The target was a bacterial YokE-like PH domain-containing protein. Its binding site spanned strands and loops, with exposed aromatic and aliphatic side chains bordered by lysine and arginine.

Target sequence: MTQLDGTVLYESSTTRLNQGNRYALYGDRIELSCKFFFCKKTFVIFKDDLYSISLHKPPVVRTTWWALKLDLADLSDHVGLHRKRGIFKELRFTPDNPDEFVATVNRILELP

Starting 80-residue minibinder: NHHKLSKKERMMARMMLKQLMKVMDKNGLISKKEAKKYRKKFEKALKKNDLSGMAKVMEDAAGKYEELLLYVIAFAKQNQ

The predicted pose of the binder on its target:
């Protein structure tokens, strides 16, 4: 298929911790639509740009300084996404059900 | 006795700029000489409790790279 699939296969629900961001999975990509005070950014991560996706606990003592945090990720169990492109190779964000999000991505995008 | 940023707030600010410079260096976006200049400017503003000066240093360093600006903004959100 040479066109982008417009069908959302999984979508996070809005919570206080994800600040109205939308985290959605398609057949070939993840879209992270984010609000940052006065600007918006949608990160589009295609399957071939994705190294891994994993669950993380909130840091107890220190913040995760090397990652770009898309929401209030340091406050709860959350998702870390490792990608090949971009200045920040790790993105941290908090879907309403982080376990389910990671499991669904691994299944749909056929990650190892 | 002047109002000053707390010890914790100063540490967080220094760590944030350090990580910004480190990320820029790893991606070939800044020379070590430029990074040293930004660190010096930032420290000078920090010692004077000059919050707008600190913000300007970060904006100047990150200014043309959207993800770097988002990194700075994300840190502000974490510390509200």
């Amino acid at each position: 298929m040479t066109q982008l699939d417009g069908t959302v296969l999984y979508e996070s629900s809005t919570t206080r911790l994800n600040q109205g961001n939308r985290y959605a999975l398609y057949g070939d990509r993840i879209e992270l639509s984010c609000k940052f005070f006065f600007c918006k950014k949608t990160f589009v991560i295609f399957k071939d740009d994705l190294y891994s996706i994993s669950l993380h606990k909130p840091p107890v003592v220190r913040t995760t300084w090397w990652a770009l945090k898309l929401d209030l990720a340091d406050l709860s169990d959350h998702v870390g996404l490792h990608r090949k492109r971009g200045i920040f190779k790790e993105l941290r964000f908090t879907p309403d059900n982080p376990d389910e999000f990671v499991a669904t991505v691994n299944r749909i995008l056929e990650l190892p | 006795n002047h109002h000053k940023l707390s010890k914790k707030e100063r540490m967080m600010a220094r760590m944030m700029l350090k990580q910004l410079m480190k990320v820029m260096d790893k991606n070939g976006l800044i020379s070590k000489k430029e990074a040293k200049k930004y660190r010096k400017k930032f420290e000078k503003a920090l010692k004077k409790n000059d919050l707008s000066g600190m913000a300007k240093v970060m904006e100047d360093a990150a200014g043309k790279y959207e993800e770097l600006l988002l990194y700075v903004i994300a840190f502000a959100k974490q510390n509200q």

All structures and outcomes here were computed, and none was confirmed by experiment. Each variant was made from the working design, meaning the best so far, and compared with it.

At the start, binder helix 4 made most of the contacts, reaching target Phe36, Phe37, Ile87 and Phe88 and forming salt bridges with target Lys41 and Arg83. Binder helix 1 rested against target Trp65.

The first variant, Leu51Gln + Tyr65His + Glu66Asp, was predicted to bind much more weakly. Binder position 51, in helix 3, stayed off the target, and loop residue His65 touched target Ile87 as the tyrosine had. In helix 4, Asp66 still lay against target Lys41 but lost the salt bridge, and hydrogen bonds to target Trp65 and Gln19 disappeared elsewhere. Those polar losses may have mattered, though no single substitution could be blamed.

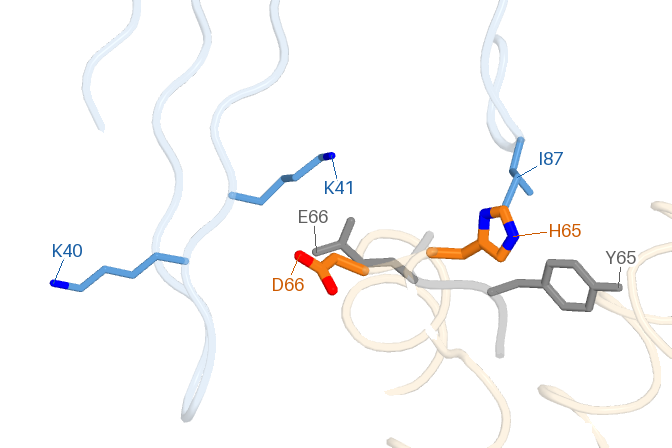
Glu66Asp and Tyr65His near target Lys40, Lys41 and Ile87, with old side chains gray, new ones orange and target residues blue. These views use one predicted model apiece and draw its polar contacts as dashes; a bond that most other predictions lack is treated as absent in the text.

With Asn27His + Gln78Lys, predicted binding was about the same, so the starting design stayed. His27, in binder helix 1, kept the contact with target Ile87 and added packing and a backbone hydrogen bond at target Trp65. Lys78, in helix 4, traded a hydrogen bond to the target Asp71 backbone for a salt bridge with target Asp74, but came close to the like charge of target Lys69. Gains and costs may have cancelled.

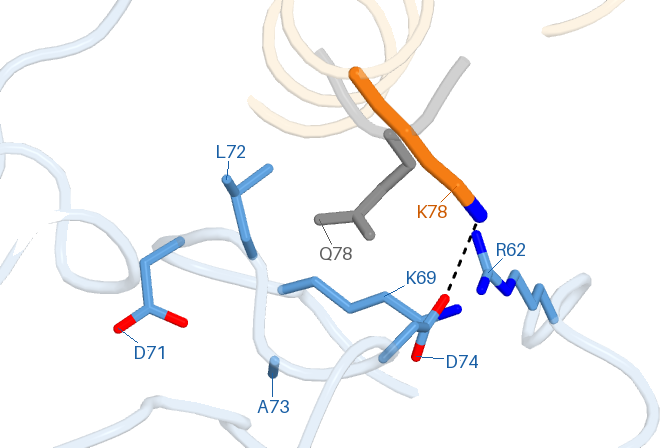
Gln78Lys with target Lys69, Asp71 and Asp74.

Glu67Ile + Leu68Lys made the modelled interface deteriorate sharply. Both original helix 4 residues had packed against target Ile87 and Phe88, and Glu67 had also bonded to their backbone and paired with target Arg83. The variant could not be placed reliably. Isoleucine cannot make those polar bonds, and lysine brings a charge to a hydrophobic patch, so either substitution could have hurt.

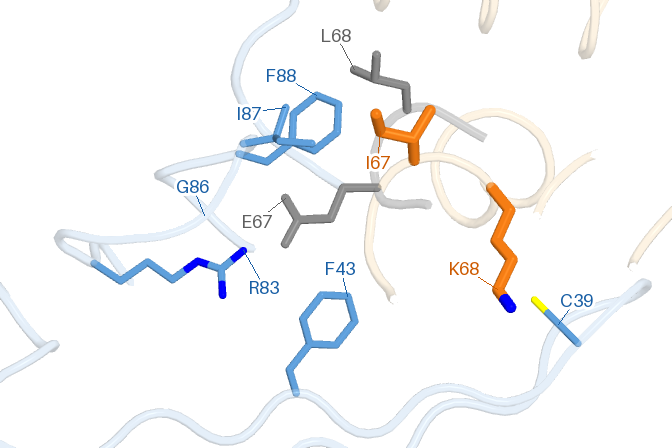
Glu67Ile and Leu68Lys with target Arg83, Ile87 and Phe88.

Glu67Tyr + Phe75Gln was predicted to bind far more weakly, and its position on the target was uncertain. These helix 4 substitutions removed the carboxylate facing target Arg83 and the ring lying against target Trp65. Losing the charge was a plausible cause shared with the previous variant, although neither tested it alone.

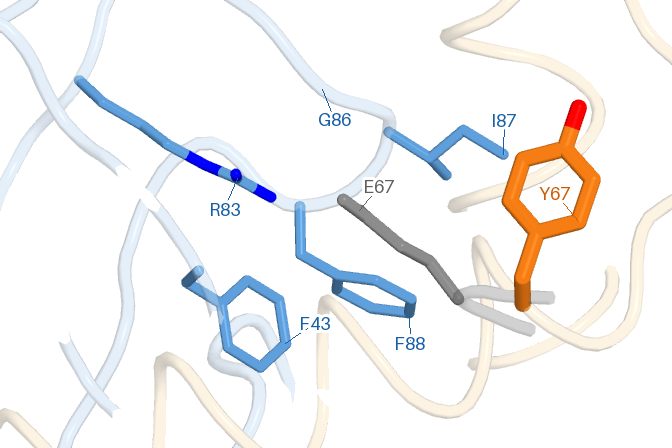
Glu67Tyr laid onto the earlier design's pose, with target Phe43, Arg83, Ile87 and Phe88.

For Tyr71Trp + Gln78Leu, both in helix 4, the modelled interface deteriorated. Binder Trp71 preserved the tyrosine's contacts with target Trp65 and Phe88 and also reached target Leu68. Binder Leu78, however, only grazed the surface and could not replace the glutamine's hydrogen bond to target Asp71. Binder Ile73 also came away from target Phe36 and Phe37, so the losses seemingly outweighed the extra packing.

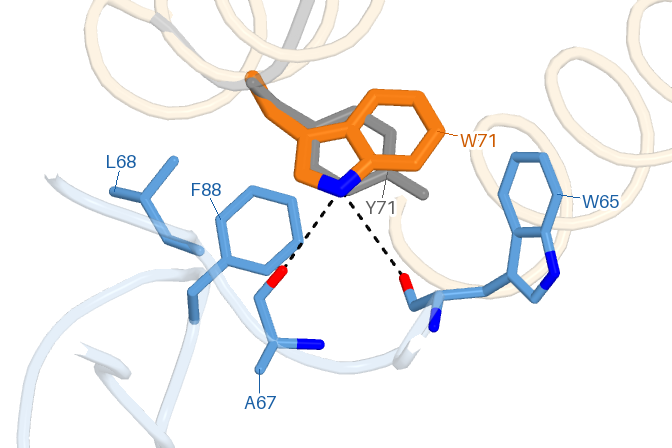
Tyr71Trp with target Trp65, Ala67, Leu68 and Phe88.

Tyr65Ile + Gln80Leu gave much weaker predicted binding and no dependable model of the complex. Both binder positions lay in loops, where Tyr65 had leaned on target Ile87 and Gln80 had no lasting partner. A β-branched side chain may have suited position 65 less well than a ring, but its effect was not isolated.

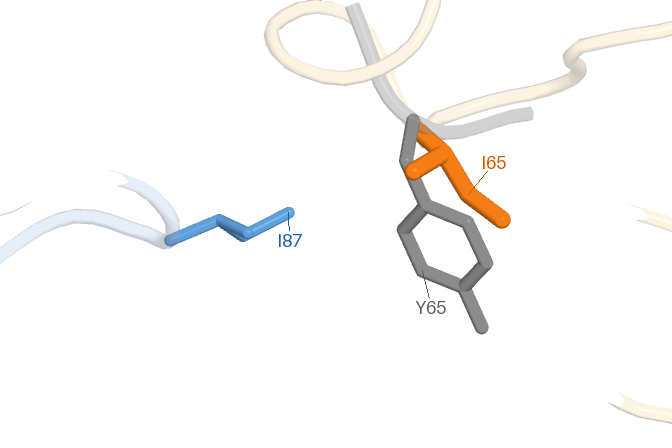
Tyr65Ile beside target Ile87.

With Met12Ile + Ala74Tyr + Gln78His, the modelled interface deteriorated greatly, leaving the new contacts unknown. In binder helix 1, Met12 had touched target Trp65. In helix 4, Gln78 had bonded to the target Asp71 backbone, while Ala74 sat just within reach of target Phe36, Leu68 and Lys69. A tyrosine there may have been too large for the gap.

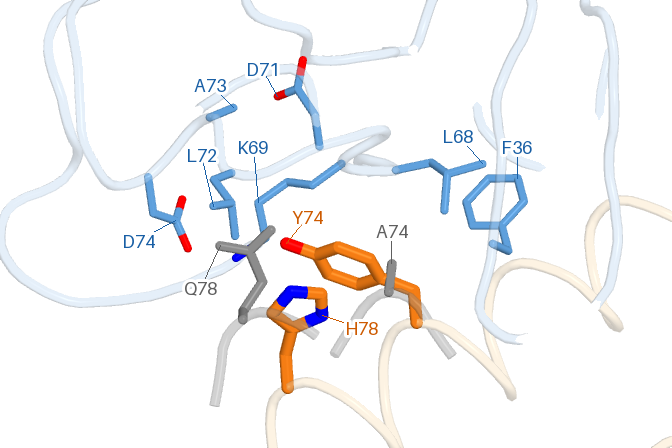
Gln78His and Ala74Tyr with target Phe36, Leu68, Lys69 and Asp71.

Tyr71Ile + Lys77Asp was predicted to bind much more weakly, with no settled placement. On helix 4, Tyr71 had covered target Phe88 and bonded to the target Trp65 backbone, while Lys77 had donated hydrogen bonds to target Gln19 and Lys35. Neither isoleucine nor a charged aspartate has a side-chain donor, which could explain the result.

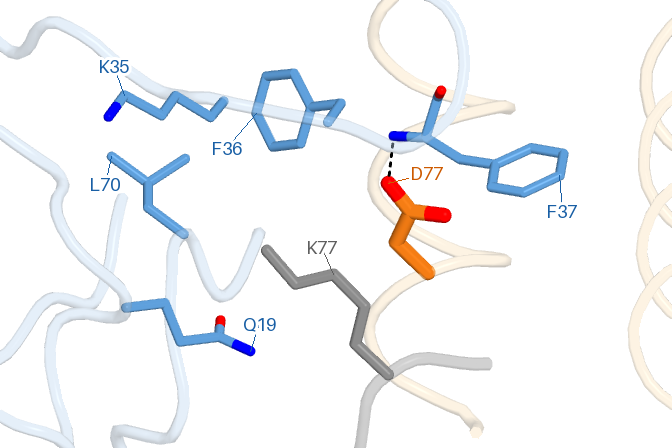
Lys77Asp with target Gln19, Lys35, Phe36 and Phe37.

Tyr71Leu + Ile73Phe + Gln78His caused a large deterioration of the modelled interface. The variant removed the hydrogen-bonding hydroxyl of binder Tyr71, enlarged the residue facing target Phe36 and Phe37, and replaced the amide bonded to target Asp71. Without a trustworthy structure, these helix 4 effects could not be separated.

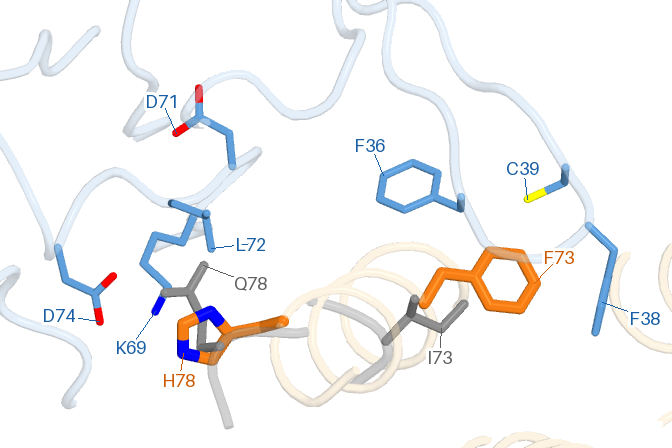
Gln78His and Ile73Phe with target Phe36, Phe38, Lys69 and Asp71.

Leu17Met + Asn27His, both in helix 1, was predicted to bind more tightly and became the working design. Binder position 17 had no consistent target contact before or after. Where Asn27 had only touched target Ile87, His27 again added packing against target Trp65 and a hydrogen bond to its backbone, a double role that suits a flat, polar ring. That made His27 the likelier contributor, although an indirect effect of Met17 remained possible.

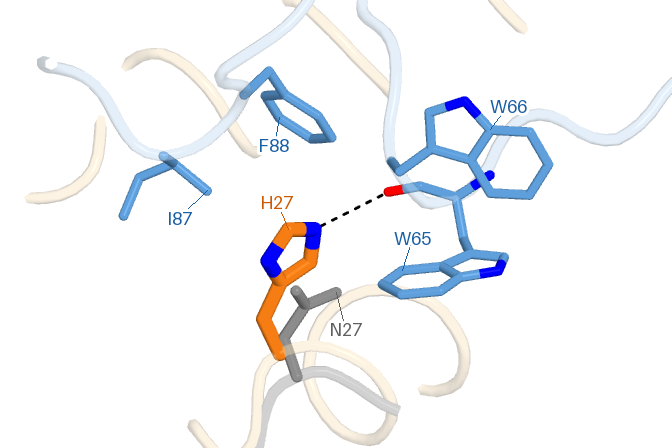
Asn27His with target Trp65, Trp66, Ile87 and Phe88, the old binder laid onto the new pose.

Leu70Lys + Ile73Leu was predicted to bind far more weakly and had no reliable orientation. On binder helix 4, Leu70 had contacted target Phe36 and Lys41, and Ile73 had met target Phe36, Phe37 and Phe38. Placing a positive charge between an aromatic ring and another lysine probably cost more than reshaping a hydrophobic side chain.

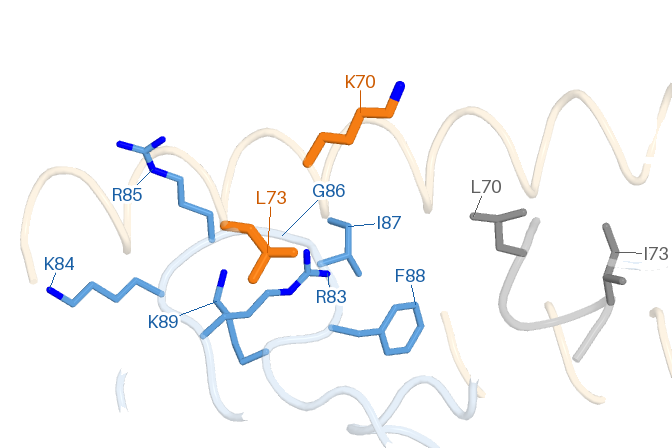
Leu70Lys and Ile73Leu laid onto the earlier design's pose, with target Arg83 through Lys89.

With Leu51Gln + Glu66Asp, the modelled interface improved, and both substitutions were carried forward. Binder Gln51 remained off the target, while the shorter Asp66 this time held the salt bridge to target Lys41. Binder Glu67 gained packing with target Phe43, and binder Phe75 and Gln78 reached target Thr63, though some other contacts lapsed. The same pair had fared badly alongside Tyr65His on the starting design, which suggested that its effect depended on the rest of the sequence.

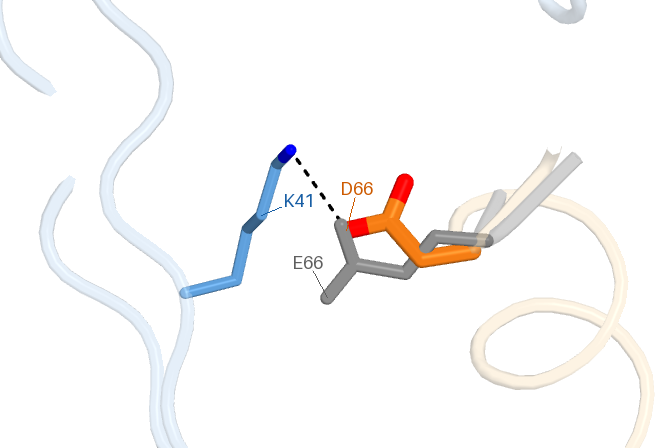
Glu66Asp beside target Lys41.

Lys64Pro + Asp66Lys + Gln78Ala led to much weaker predicted binding, with no clear arrangement of the two chains. It reversed the binder charge facing target Lys41 and removed a glutamine that by then hydrogen-bonded to target Arg62, Thr63 and Lys69. Binder Lys64 had no regular partner, but proline could have constrained the loop leading into helix 4. Any of the three might have contributed.

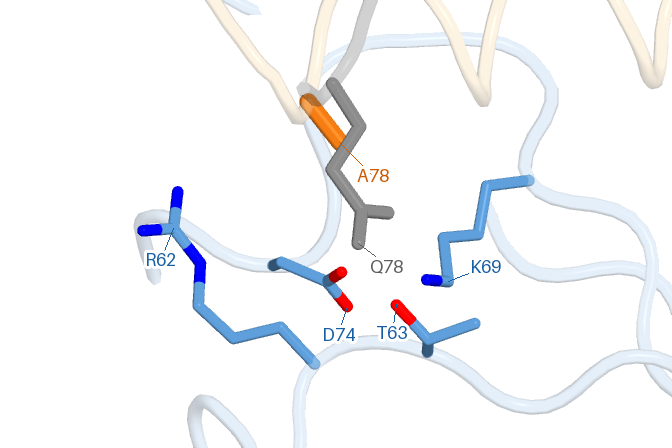
Gln78Ala with target Arg62, Thr63, Lys69 and Asp74.

Leu46Ile + Tyr65His + Gln78Lys was predicted to bind more tightly and took over as the working design. Binder position 46, in helix 2, stayed out of contact, and His65 kept a ring against target Ile87. Lys78 gave up the glutamine's contacts with target Arg62 and Thr63 and bonded to the backbone of target Lys69, a natural role for an amino group.

The binder also shifted. Its Val23 and Lys26 left target Trp65, its Leu5 and Glu9 met target Phe37, and its Met12 met target Phe36. Better coverage of those phenylalanines may have supplied the gain, but which substitution caused the move was unclear, especially as His65 and Lys78 had each appeared earlier in variants that were not kept.

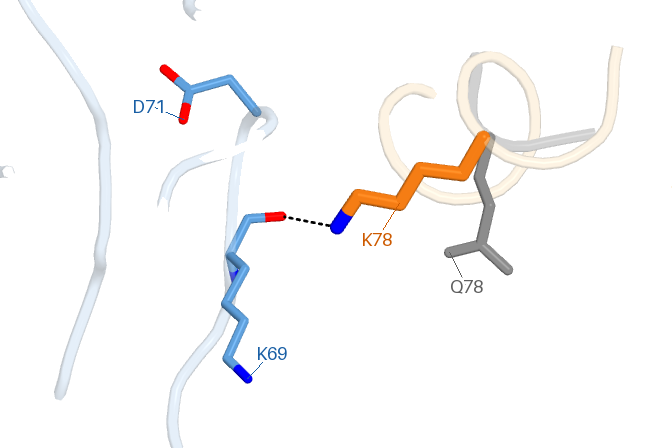
Gln78Lys with target Lys69 and Asp71, the old binder laid onto the new pose.

Val23Ile + Ala76Val made the modelled interface deteriorate severely, and no credible placement emerged. Binder Val23, in helix 1, no longer touched the target consistently, whereas Ala76, in helix 4, sat directly against target Phe36. Valine may have crowded that ring, though the change at position 23 could also have disturbed the binder's own packing.

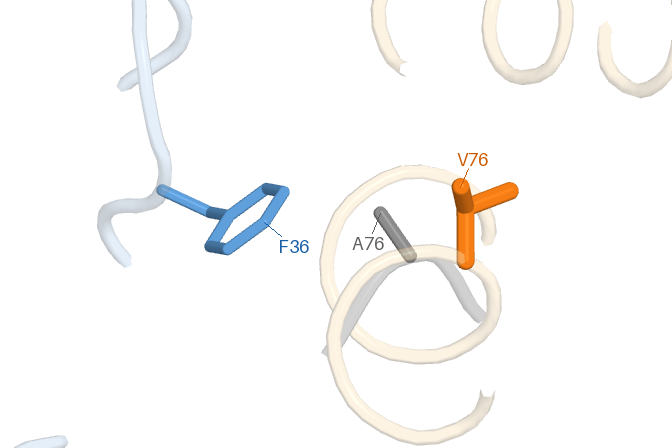
Ala76Val laid onto the earlier design's pose, beside target Phe36.

His3Arg + Tyr38His was predicted to bind much more weakly, and the complex was poorly defined. Neither binder His3, in the N-terminal loop, nor Tyr38, in helix 2, had held a target contact, so the contacts did not explain this result.

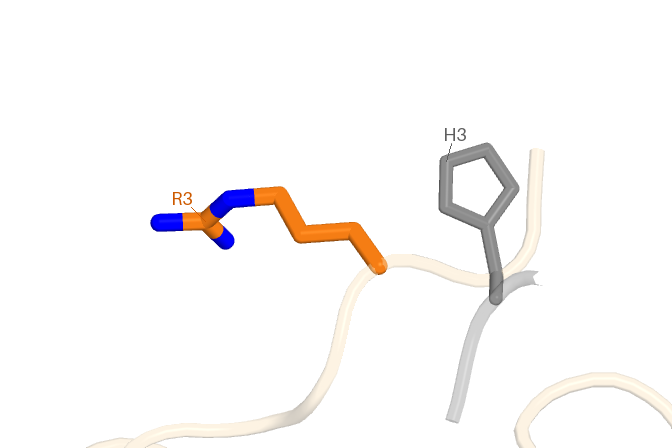
His3Arg, with no target residue close enough to draw.

For Lys48Asn + Ser52Lys + Gly53Lys, the modelled interface deteriorated greatly. These positions in binder helices 2 and 3 had no persistent target contacts before or after. Binder Ile73 lost its packing against target Lys35, which seemed too little to account for so large a change.

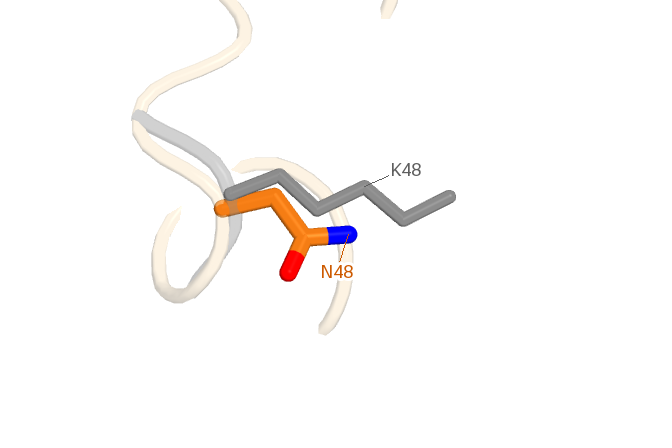
Lys48Asn, with the old binder laid onto the new pose and no target residue near enough to show.

Met11Arg + Asp60Lys gave far weaker predicted binding and an uncertain placement. The original residues, in binder helices 1 and 3, had no stable target partners, so contacts offered no explanation. Added positive charge might have been unfavorable near a site bearing lysines and arginine, but that was only a guess.

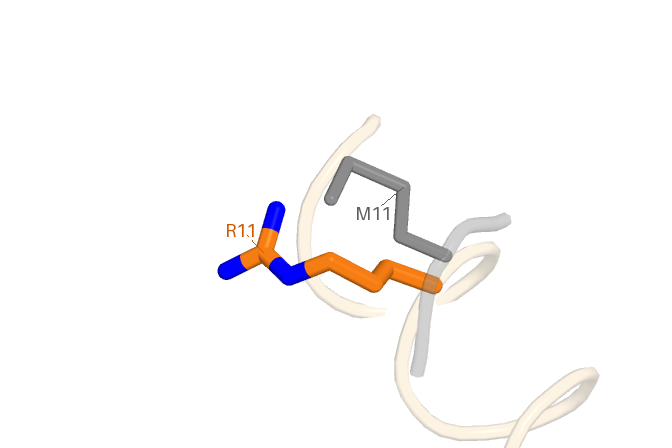
Met11Arg laid onto the earlier design's pose, with no target residue within drawing distance.

The best design overall therefore carried Leu17Met + Asn27His + Leu46Ile + Leu51Gln + Tyr65His + Glu66Asp + Gln78Lys. It was predicted to bind far more tightly than the start, and its interface was modelled with confidence.

Final sequence: NHHKLSKKERMMARMMMKQLMKVMDKHGLISKKEAKKYRKKFEKAIKKNDQSGMAKVMEDAAGKHDELLLYVIAFAKKNQ

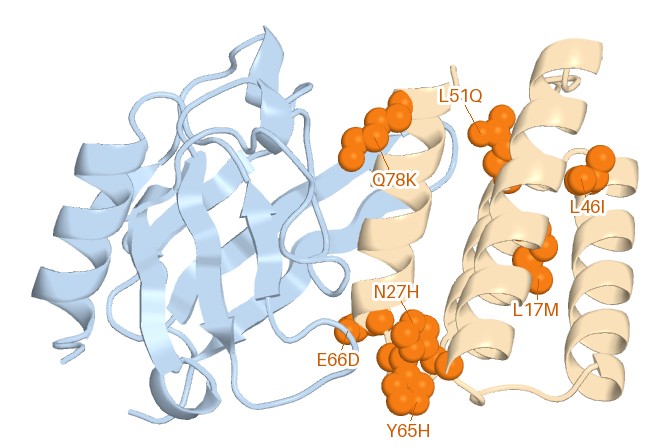
The whole final complex, with the target pale blue, the binder pale orange and side chains that differ from the start as orange spheres.

The predictions favored a binder that covered two hydrophobic patches, with helix 4 carrying most of the interface. At one patch, binder Leu68 and Tyr71 packed against target Phe88, while binder His27, Leu29, His65 and Leu68 surrounded target Ile87. At the other, target Phe36, Phe37 and Phe38 were enclosed by mostly nonpolar binder residues, including Leu5, Met12, Met16, Phe42, Met54, Met58 and Ala76. Along helix 4, the favored design kept aliphatic Leu70 and Ile73 against the target strands around Cys34, and small alanines at binder positions 74 and 76.

Around that packing, the predictions favored acidic side chains at binder positions 66 and 67, paired with target Lys41 and Arg83 respectively. They also favored hydrogen-bond donors at the far end of the helix, with binder Lys77 reaching target Gln19, Asn21 and Lys35, and binder Lys78 reaching the target Lys69 backbone.

Since every substitution came with others, the warnings were inferences. The predictions argued against removing either acid, putting lysine at binder position 68 or 70, swapping Tyr71 for an aliphatic residue, making position 77 acidic or enlarging the two alanines. Variants that added positive charge away from the interface also fared badly, so even binder positions with no target contact could not be assumed free to change.